Student: What surface does this minibinder cover on its target, tryptophan 2,3-dioxygenase from Gammaproteobacteria?

The target sequence is: MNKNYSKSLLSGDGNNDYEKYIKSKILLSLQKNSEQWLDRDELLFQITHQSTELWLKLHNEELKEALNQLKDMKLSKVIALVTRALECIRLIIGQLEILTFMTPWDFLKIRPAFGNGSGMESPGWKNLGIQGRFLAEQFEQYIKENEIDLIQIYIHQAHSELYNLCEILVQWDDMISTWRVRHYKIAVRTLGHGSIGTKGDNLDKLSEKLNIKYFPRLWELRARLTEISTN

The starting binder is: EDWMDDLTEEEQELYNEAMEQLYEAMEEFKEAVEEIGPGGTQEEYDDAFDEFLKDVLDILDEYEDLFVFDVSEMIFEGLAYAFR

This is the structural model for those sequences.
């Protein structure tokens, strides 16, 4: 039987170019097999976290390049890169929902498989925090060095390139806060504790941390525009 | 992994200090849950969590100018760790 129309062009392990490029055999071997599970929901849990790390890897590369492009004042490139980064976060939020289809008891059955493992050790989330801060610092420097009046941009230059950059940064910030809130609610739904009427001071502070912004000037700008509009 | 290289030496030390404090808070929470034990009341567990949350929030405030830590991650991991 002749198979000339599906010739492989790539080198490496795999029976065809899809397997060689995507590394599907390796990728699909990174989860425990069914003989090793404490419970079948280990697969759900592993895949959710493994896919999140992959989306964060892309997200963090996009932000790192956005930082470089912002230093070069290439605003249209920054917009494109941050847009792709925020879409990675949207995908992460969406897949977070699969955790709600694991029963609380099933989560407790798989928990011993983690050992002392912690999401606090996630290289993707750690890197996001750093790259987000770096981009925010560069944005503030760009505004100051170019003596930009953001109020005037929003009043008179809506849909300008700089306005569009500001709005995509706000959208990115909003996506991060959305993930935090949803993740928090899933934690409470799964583990039960922390669902309380926690004391008022802690509740207020928790709300602040769930809504912490990388670009606080852009959020404060909304309040300033509102004040201007009333006079 | 390589993101630590993007920080100055002083920033790396401060990051590690923050993480050590967060892990310490998680350990104290686990110890409090263990001391309460399986016969504990909801109020006892809620009080232990409230103390843990206070500690986490205080740590995050201390380092907020340098790093943005994810409070929802700290809560999830603390709960998962304490109730192993």
């Amino acid at each position: 039987m002749n198979k000339n129309y599906s010739k492989s062009l790539l080198s490496g392990d795999g029976n065809n170019d899809y397997e060689k490029y995507i590394k599907s055999k390796i990728l699909l071997s990174l989860q425990k097999n069914s003989e090793q599970w404490l419970d079948r929901d280990e697969l759900l849990f592993q895949i959710t976290h493994q896919s999140t790390e992959l989306w964060l890897k892309l997200h963090n590369e996009e932000l790192k390049e956005a930082l470089n492009q912002l230093k070069d004042m290439k605003l249209s490139k920054v917009i494109a890169l941050v847009t792709r980064a925020l879409e990675c976060i949207r995908l992460i939020i969406g897949q977070l929902e699969i955790l709600t289809f694991m029963t609380p008891w099933d989560f407790l059955k798989i928990r011993p498989a983690f050992g002392n493992g912690s999401g606090m050790e996630s290289p993707g989330w750690k890197n996001l925090g750093i790259q987000g801060r770096f981009l925010a610092e560069q944005f503030e420097q760009y505004i100051k060095e170019n003596e930009i009046d953001l109020i005037q941009i929003y009043i008179h230059q809506a849909h300008s390139e700089l306005y569009n950059l500001c709005e995509i940064l706000v959208q990115w910030d909003d996506m991060i806060s959305t993930w935090r809130v949803r993740h928090y609610k899933i934690a409470v739904r799964t583990l039960g504790h922390g669902s309380i009427g926690t004391k008022g001071d802690n509740l207020d502070k928790l709300s602040e941390k769930l809504n912490i912004k990388y670009f606080p000037r852009l959020w404060e700008l909304r309040a300033r525009l509102t004040e201007i509009s009333t006079n | 992994e390589d993101w630590m290289d993007d920080l100055t030496e002083e920033e790396q030390e401060l990051y590690n200090e923050a993480m050590e404090q967060l892990y310490e808070a998680m350990e104290e929470f686990k110890e409090a849950v263990e001391e309460i034990g399986p016969g504990g009341t909801q109020e006892e567990y809620d009080d232990a969590f409230d103390e843990f949350l206070k500690d986490v929030l205080d740590i995050l405030d201390e380092y907020e100018d340098l790093f943005v830590f994810d409070v929802s991650e700290m809560i999830f991991e603390g709960l998962a760790y304490a109730f192993r």

Tutor: It covers several helices and adjoining loops. The binder's fourth helix lies against a largely aromatic and aliphatic patch, including target F107, H183, Y184 and L191. Its third helix offers acidic side chains to target K199, K205 and K209, while its first rests near target I130. All structures and binding effects here are predictions, so experiments might show something different.

Student: What happens with binder change L79->E?

Tutor: Predicted affinity is about the same, so the starting design remains the current lead. In the fourth helix, glutamate rests against target L191 and H193 as leucine does, perhaps using the nonpolar stem of its side chain.

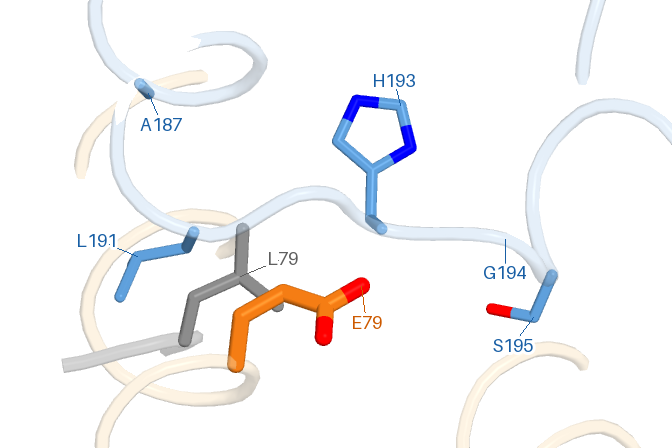
Binder L79->E near target L191 and H193, with the old side chain gray, the new one orange and target residues blue. Dashes in these pictures mark polar contacts in a single prediction; the text counts only contacts that most of the models share.

Student: And E73->L?

Tutor: This is expected to enhance affinity, and the mutant becomes the current lead. Glutamate, in the fourth helix, touches target G119, M120 and H183 and hydrogen-bonds to the M120 backbone. Leucine keeps G119 and trades the rest for target W125 and W179. Those tryptophans probably suit a hydrophobic neighbor better than a charge.

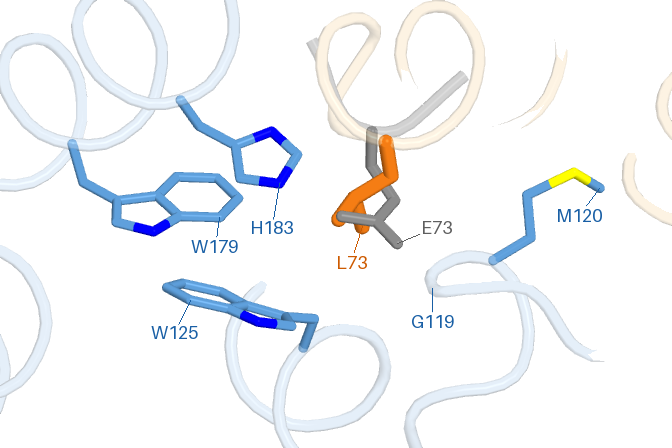
Binder E73->L among target G119, M120, W125, W179 and H183.

Student: What about L57->Y + S72->Y + R84->W?

Tutor: Together they are expected to reduce affinity greatly. Serine 72, in the fourth helix, hydrogen-bonds to target H183 and sits against R180 and Y184; tyrosine loses those interactions and leans on W179, H183 and L210. Binder Y57 loses target L206, W84 lies against target R111 and P112, and two third-helix salt bridges disappear. Crowding at 72 is plausible, but this mutant cannot isolate it.

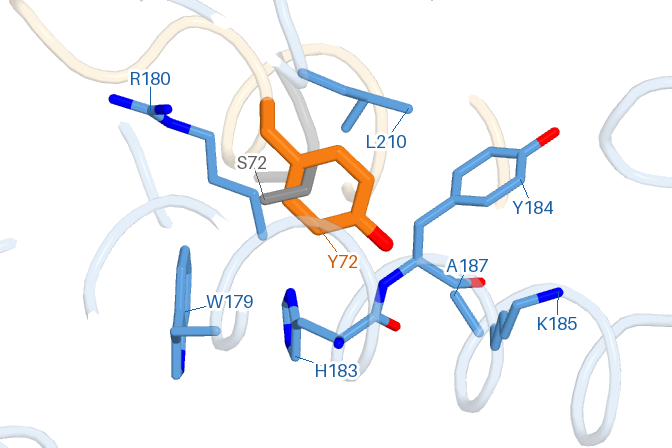
Binder S72->Y near target W179, R180, H183, Y184 and L210.

Student: How does D61->E fare?

Tutor: It should leave predicted affinity essentially unchanged, and is not kept. The third-helix aspartate forms a salt bridge with target K209, whereas glutamate only grazes K205 and K209. That bridge seems dispensable here.

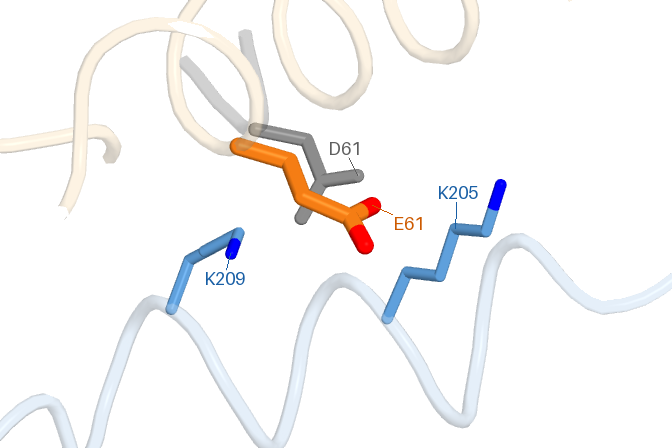
Binder D61->E beside target K205 and K209.

Student: What does S72->R do?

Tutor: It is expected to reduce affinity sharply. The mutant cannot be placed reliably on the target, so its contacts are unknown. Arginine probably overfills serine's space by target H183 and brings positive charge near R180. Limited room would fit the tyrosine result too.

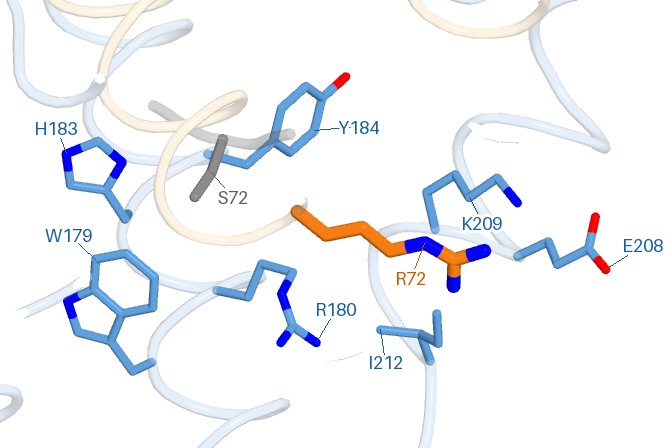
Binder S72->R, overlaid on the earlier design's pose, near target R180, H183 and Y184.

Student: And F83->W?

Tutor: No appreciable shift in affinity is expected, so phenylalanine stays. In the binder's tail it contacts target L191 and G192. Tryptophan keeps L191 and hydrogen-bonds to its backbone, apparently an even trade.

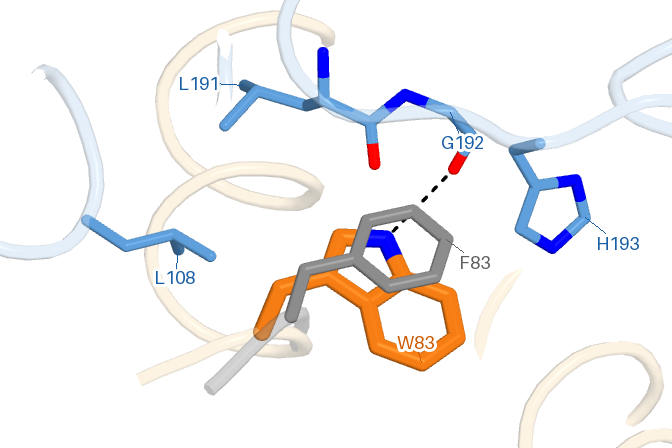
Binder F83->W near target L191, G192 and H193.

Student: What comes of F67->G + E77->D + A80->M?

Tutor: The combination is expected to enhance affinity and becomes the current lead. In the fourth helix, methionine keeps alanine's contact with target F107 and extends against R111, F114 and L191. Glutamate 77 merely rests on target S118, while aspartate hydrogen-bonds to it and to the backbones of G119 and M120. In the binder's loop, glycine 67 gives up most of the contact with target I130. Better filling and new hydrogen bonds may both help, but their shares cannot be separated.

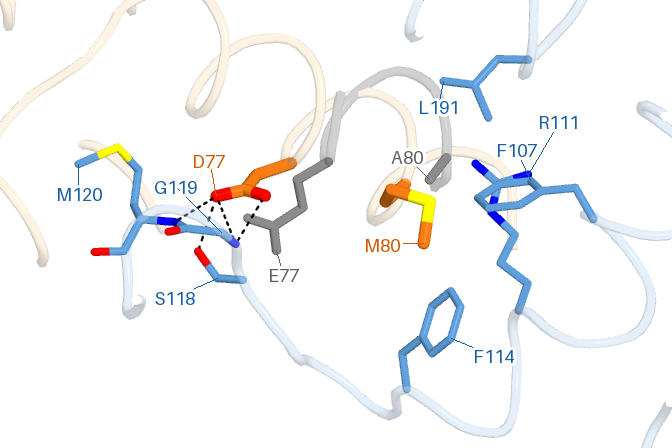
Binder A80->M + E77->D with target F107, R111, F114, S118, G119, M120 and L191.

Student: How about F83->Y?

Tutor: Expected affinity holds about level, and the change is set aside. Both rings lie against target H193, although tyrosine lacks the backbone hydrogen bond to target R111 that phenylalanine now makes. This position seems tolerant of different aromatics.

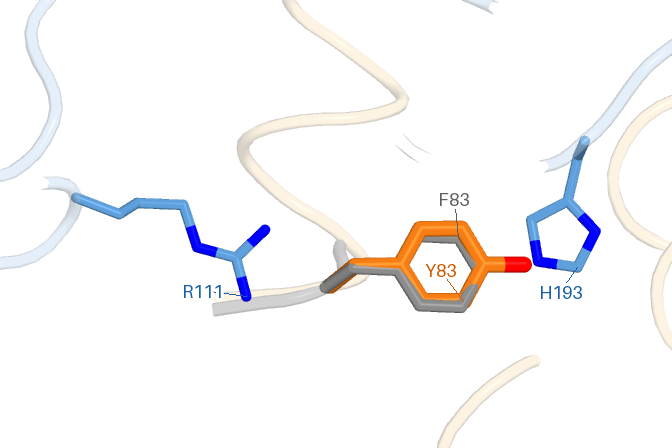
Binder F83->Y beside target R111 and H193.

Student: What follows from F69->G?

Tutor: It is expected to enhance affinity, making this mutant the current lead. Phenylalanine, in the loop before the fourth helix, touches target M120; glycine has no lasting target contact. That loss does not explain the gain. A more flexible loop may let the helices settle differently, and binder L7 and Y15 do pick up target F134 and I130, respectively.

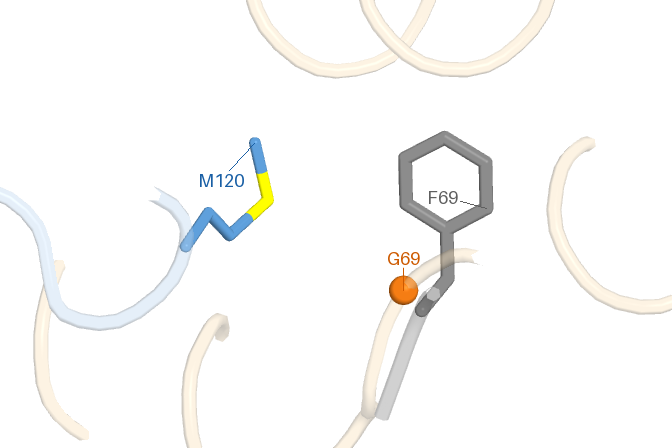
Binder F69->G near target M120.

Student: And Y81->N?

Tutor: Reduced affinity is expected, so tyrosine stays. Either residue at this fourth-helix position only brushes target R111, leaving the cause unclear. Asparagine favors helices less, which might matter, and hydrogen bonds to target N116 and H193 are lost elsewhere.

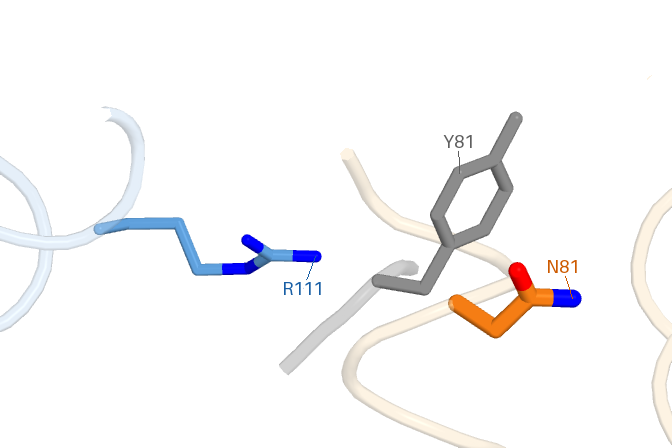
Binder Y81->N near target R111.

Student: What does D70->N do?

Tutor: That change is expected to reduce affinity and is dropped. Aspartate, just before the fourth helix, lies against target W179 and forms a salt bridge with R180. Asparagine still touches R180 but loses the bridge and W179. Since the two side chains are similar in size, charge is the likely difference.

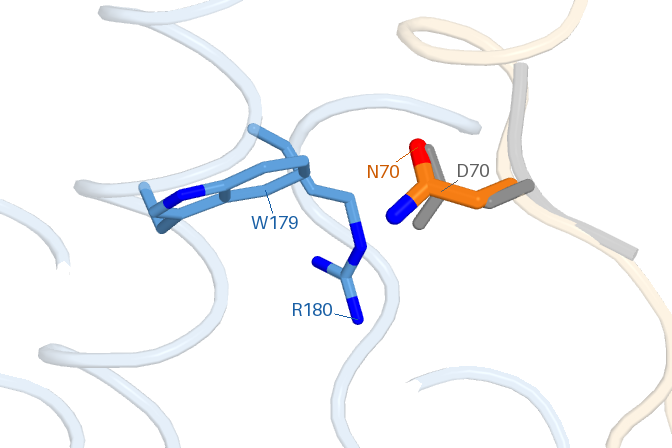
Binder D70->N beside target W179 and R180.

Student: How does W3->Y + D65->Y + L66->W compare?

Tutor: It is expected to reduce affinity relative to the current lead. In the first helix, tyrosine 3 keeps target K126, N127 and I130. At the third helix's end, tyrosine 65 gains target I212 and Y214, while tryptophan 66 touches target R133 without leucine's backbone hydrogen bond. Salt bridges to target K126 and K209 also go, so polar losses may outweigh the added packing.

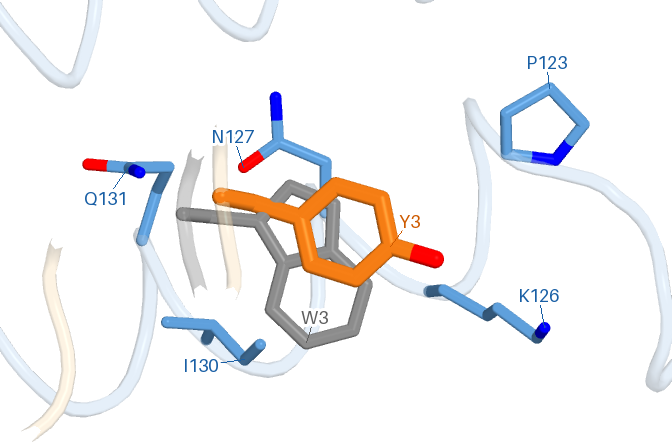
Binder W3->Y near target K126, N127 and I130.

Student: What about D58->E + G67->V + M80->A?

Tutor: A large reduction in affinity is expected. Alanine 80 retains target R111 but gives up F107, F114 and L191. Glutamate 58, in the third helix, loses aspartate's salt bridge to target K205, and valine 67 finds no stable partner. Emptying methionine's pocket probably hurts, though the lost bridge or a stiffer loop could contribute.

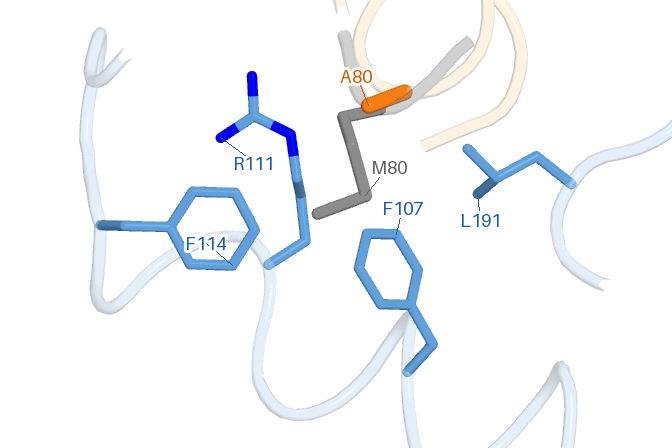
Binder M80->A among target F107, R111, F114 and L191.

Student: And W3->Y + L79->W + R84->W?

Tutor: These changes are expected to reduce affinity. Tyrosine 3 adds hydrogen bonds to target N60 and E61, and tryptophan 84 reaches beyond target R111 to L108 and P112. However, tryptophan 79 leaves target A187, V188 and G192 for H193 and G194, keeping L191. It may fit less snugly than leucine, but no single change can be blamed.

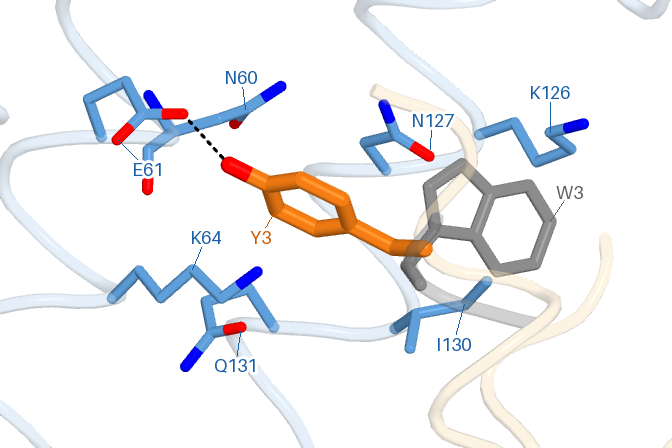
Binder W3->Y near target N60, E61, N127, I130 and Q131.

Student: What happens with E11->L?

Tutor: Leucine here is expected to reduce affinity. The second-helix glutamate forms a salt bridge with target R133, while leucine makes no persistent contact. Binder L66 also loses its backbone hydrogen bond to R133, so the acid may help position that arginine.

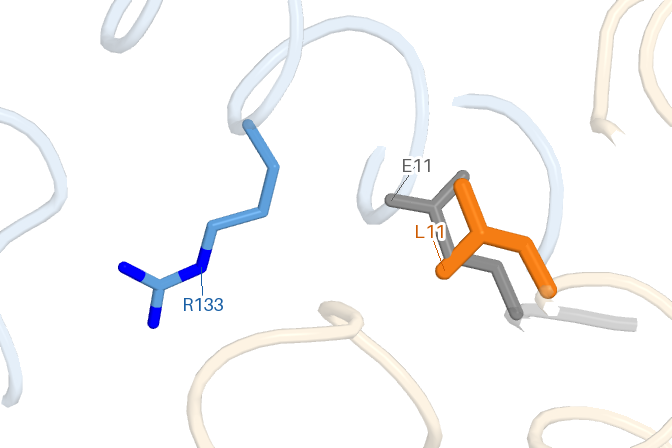
Binder E11->L beside target R133.

Student: How about D61->E + L73->F + M80->K?

Tutor: Expected affinity is reduced, and the current lead stands. Glutamate 61 keeps the bridge to target K209 this time, and phenylalanine 73 adds target M120 and H183. Lysine 80 hydrogen-bonds to the target G117 backbone but loses F107 and L191, while binder S72 loses its hydrogen bonds to the target backbone. Charge in a hydrophobic pocket or crowding at 73 could be responsible.

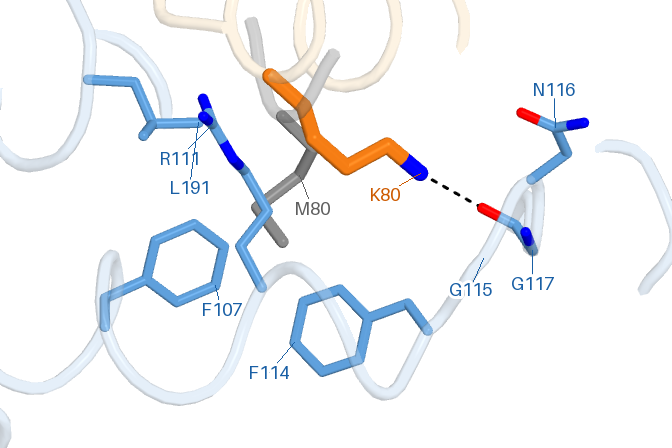
Binder M80->K among target F107, R111, F114, G117 and L191.

Student: Which design comes out best overall?

Tutor: The one carrying F67->G + F69->G + E73->L + E77->D + A80->M. Together these are expected to enhance affinity greatly over the start, and the interface is predicted with confidence.

Its sequence is: EDWMDDLTEEEQELYNEAMEQLYEAMEEFKEAVEEIGPGGTQEEYDDAFDEFLKDVLDILDEYEDLGVGDVSLMIFDGLMYAFR

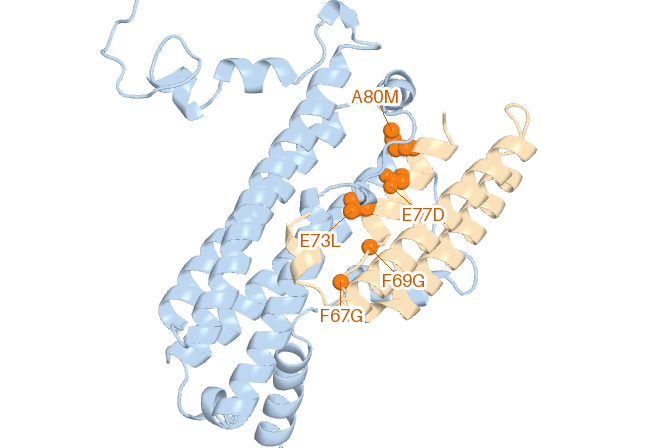
The final complex, with the target pale blue, the binder pale orange and side chains that differ from the start as orange spheres.

Student: So what does this target want from a binder?

Tutor: The predictions favor a fourth helix with well-fitted hydrophobic side chains: leucine 73 against target W125 and W179, and phenylalanine 76 and methionine 80 against target F107 and L191. Short polar residues supply hydrogen bonds, serine 72 to target H183 and aspartate 77 to the target's S118 loop. Glycine is favored at binder 69 and accompanies the gain at 67, though the choices at 67, 77 and 80 are supported only in combination. Around this core, acids at binder 70 and 11 pair with target R180 and R133.

The predictions argue against bulk at binder 72, removing either of those charges, and asparagine at 81, and less certainly against shrinking or charging position 80. Binder 61 and 83 tolerate conservative swaps, but the combinations that add large aromatics all lower predicted affinity, even where they make new contacts.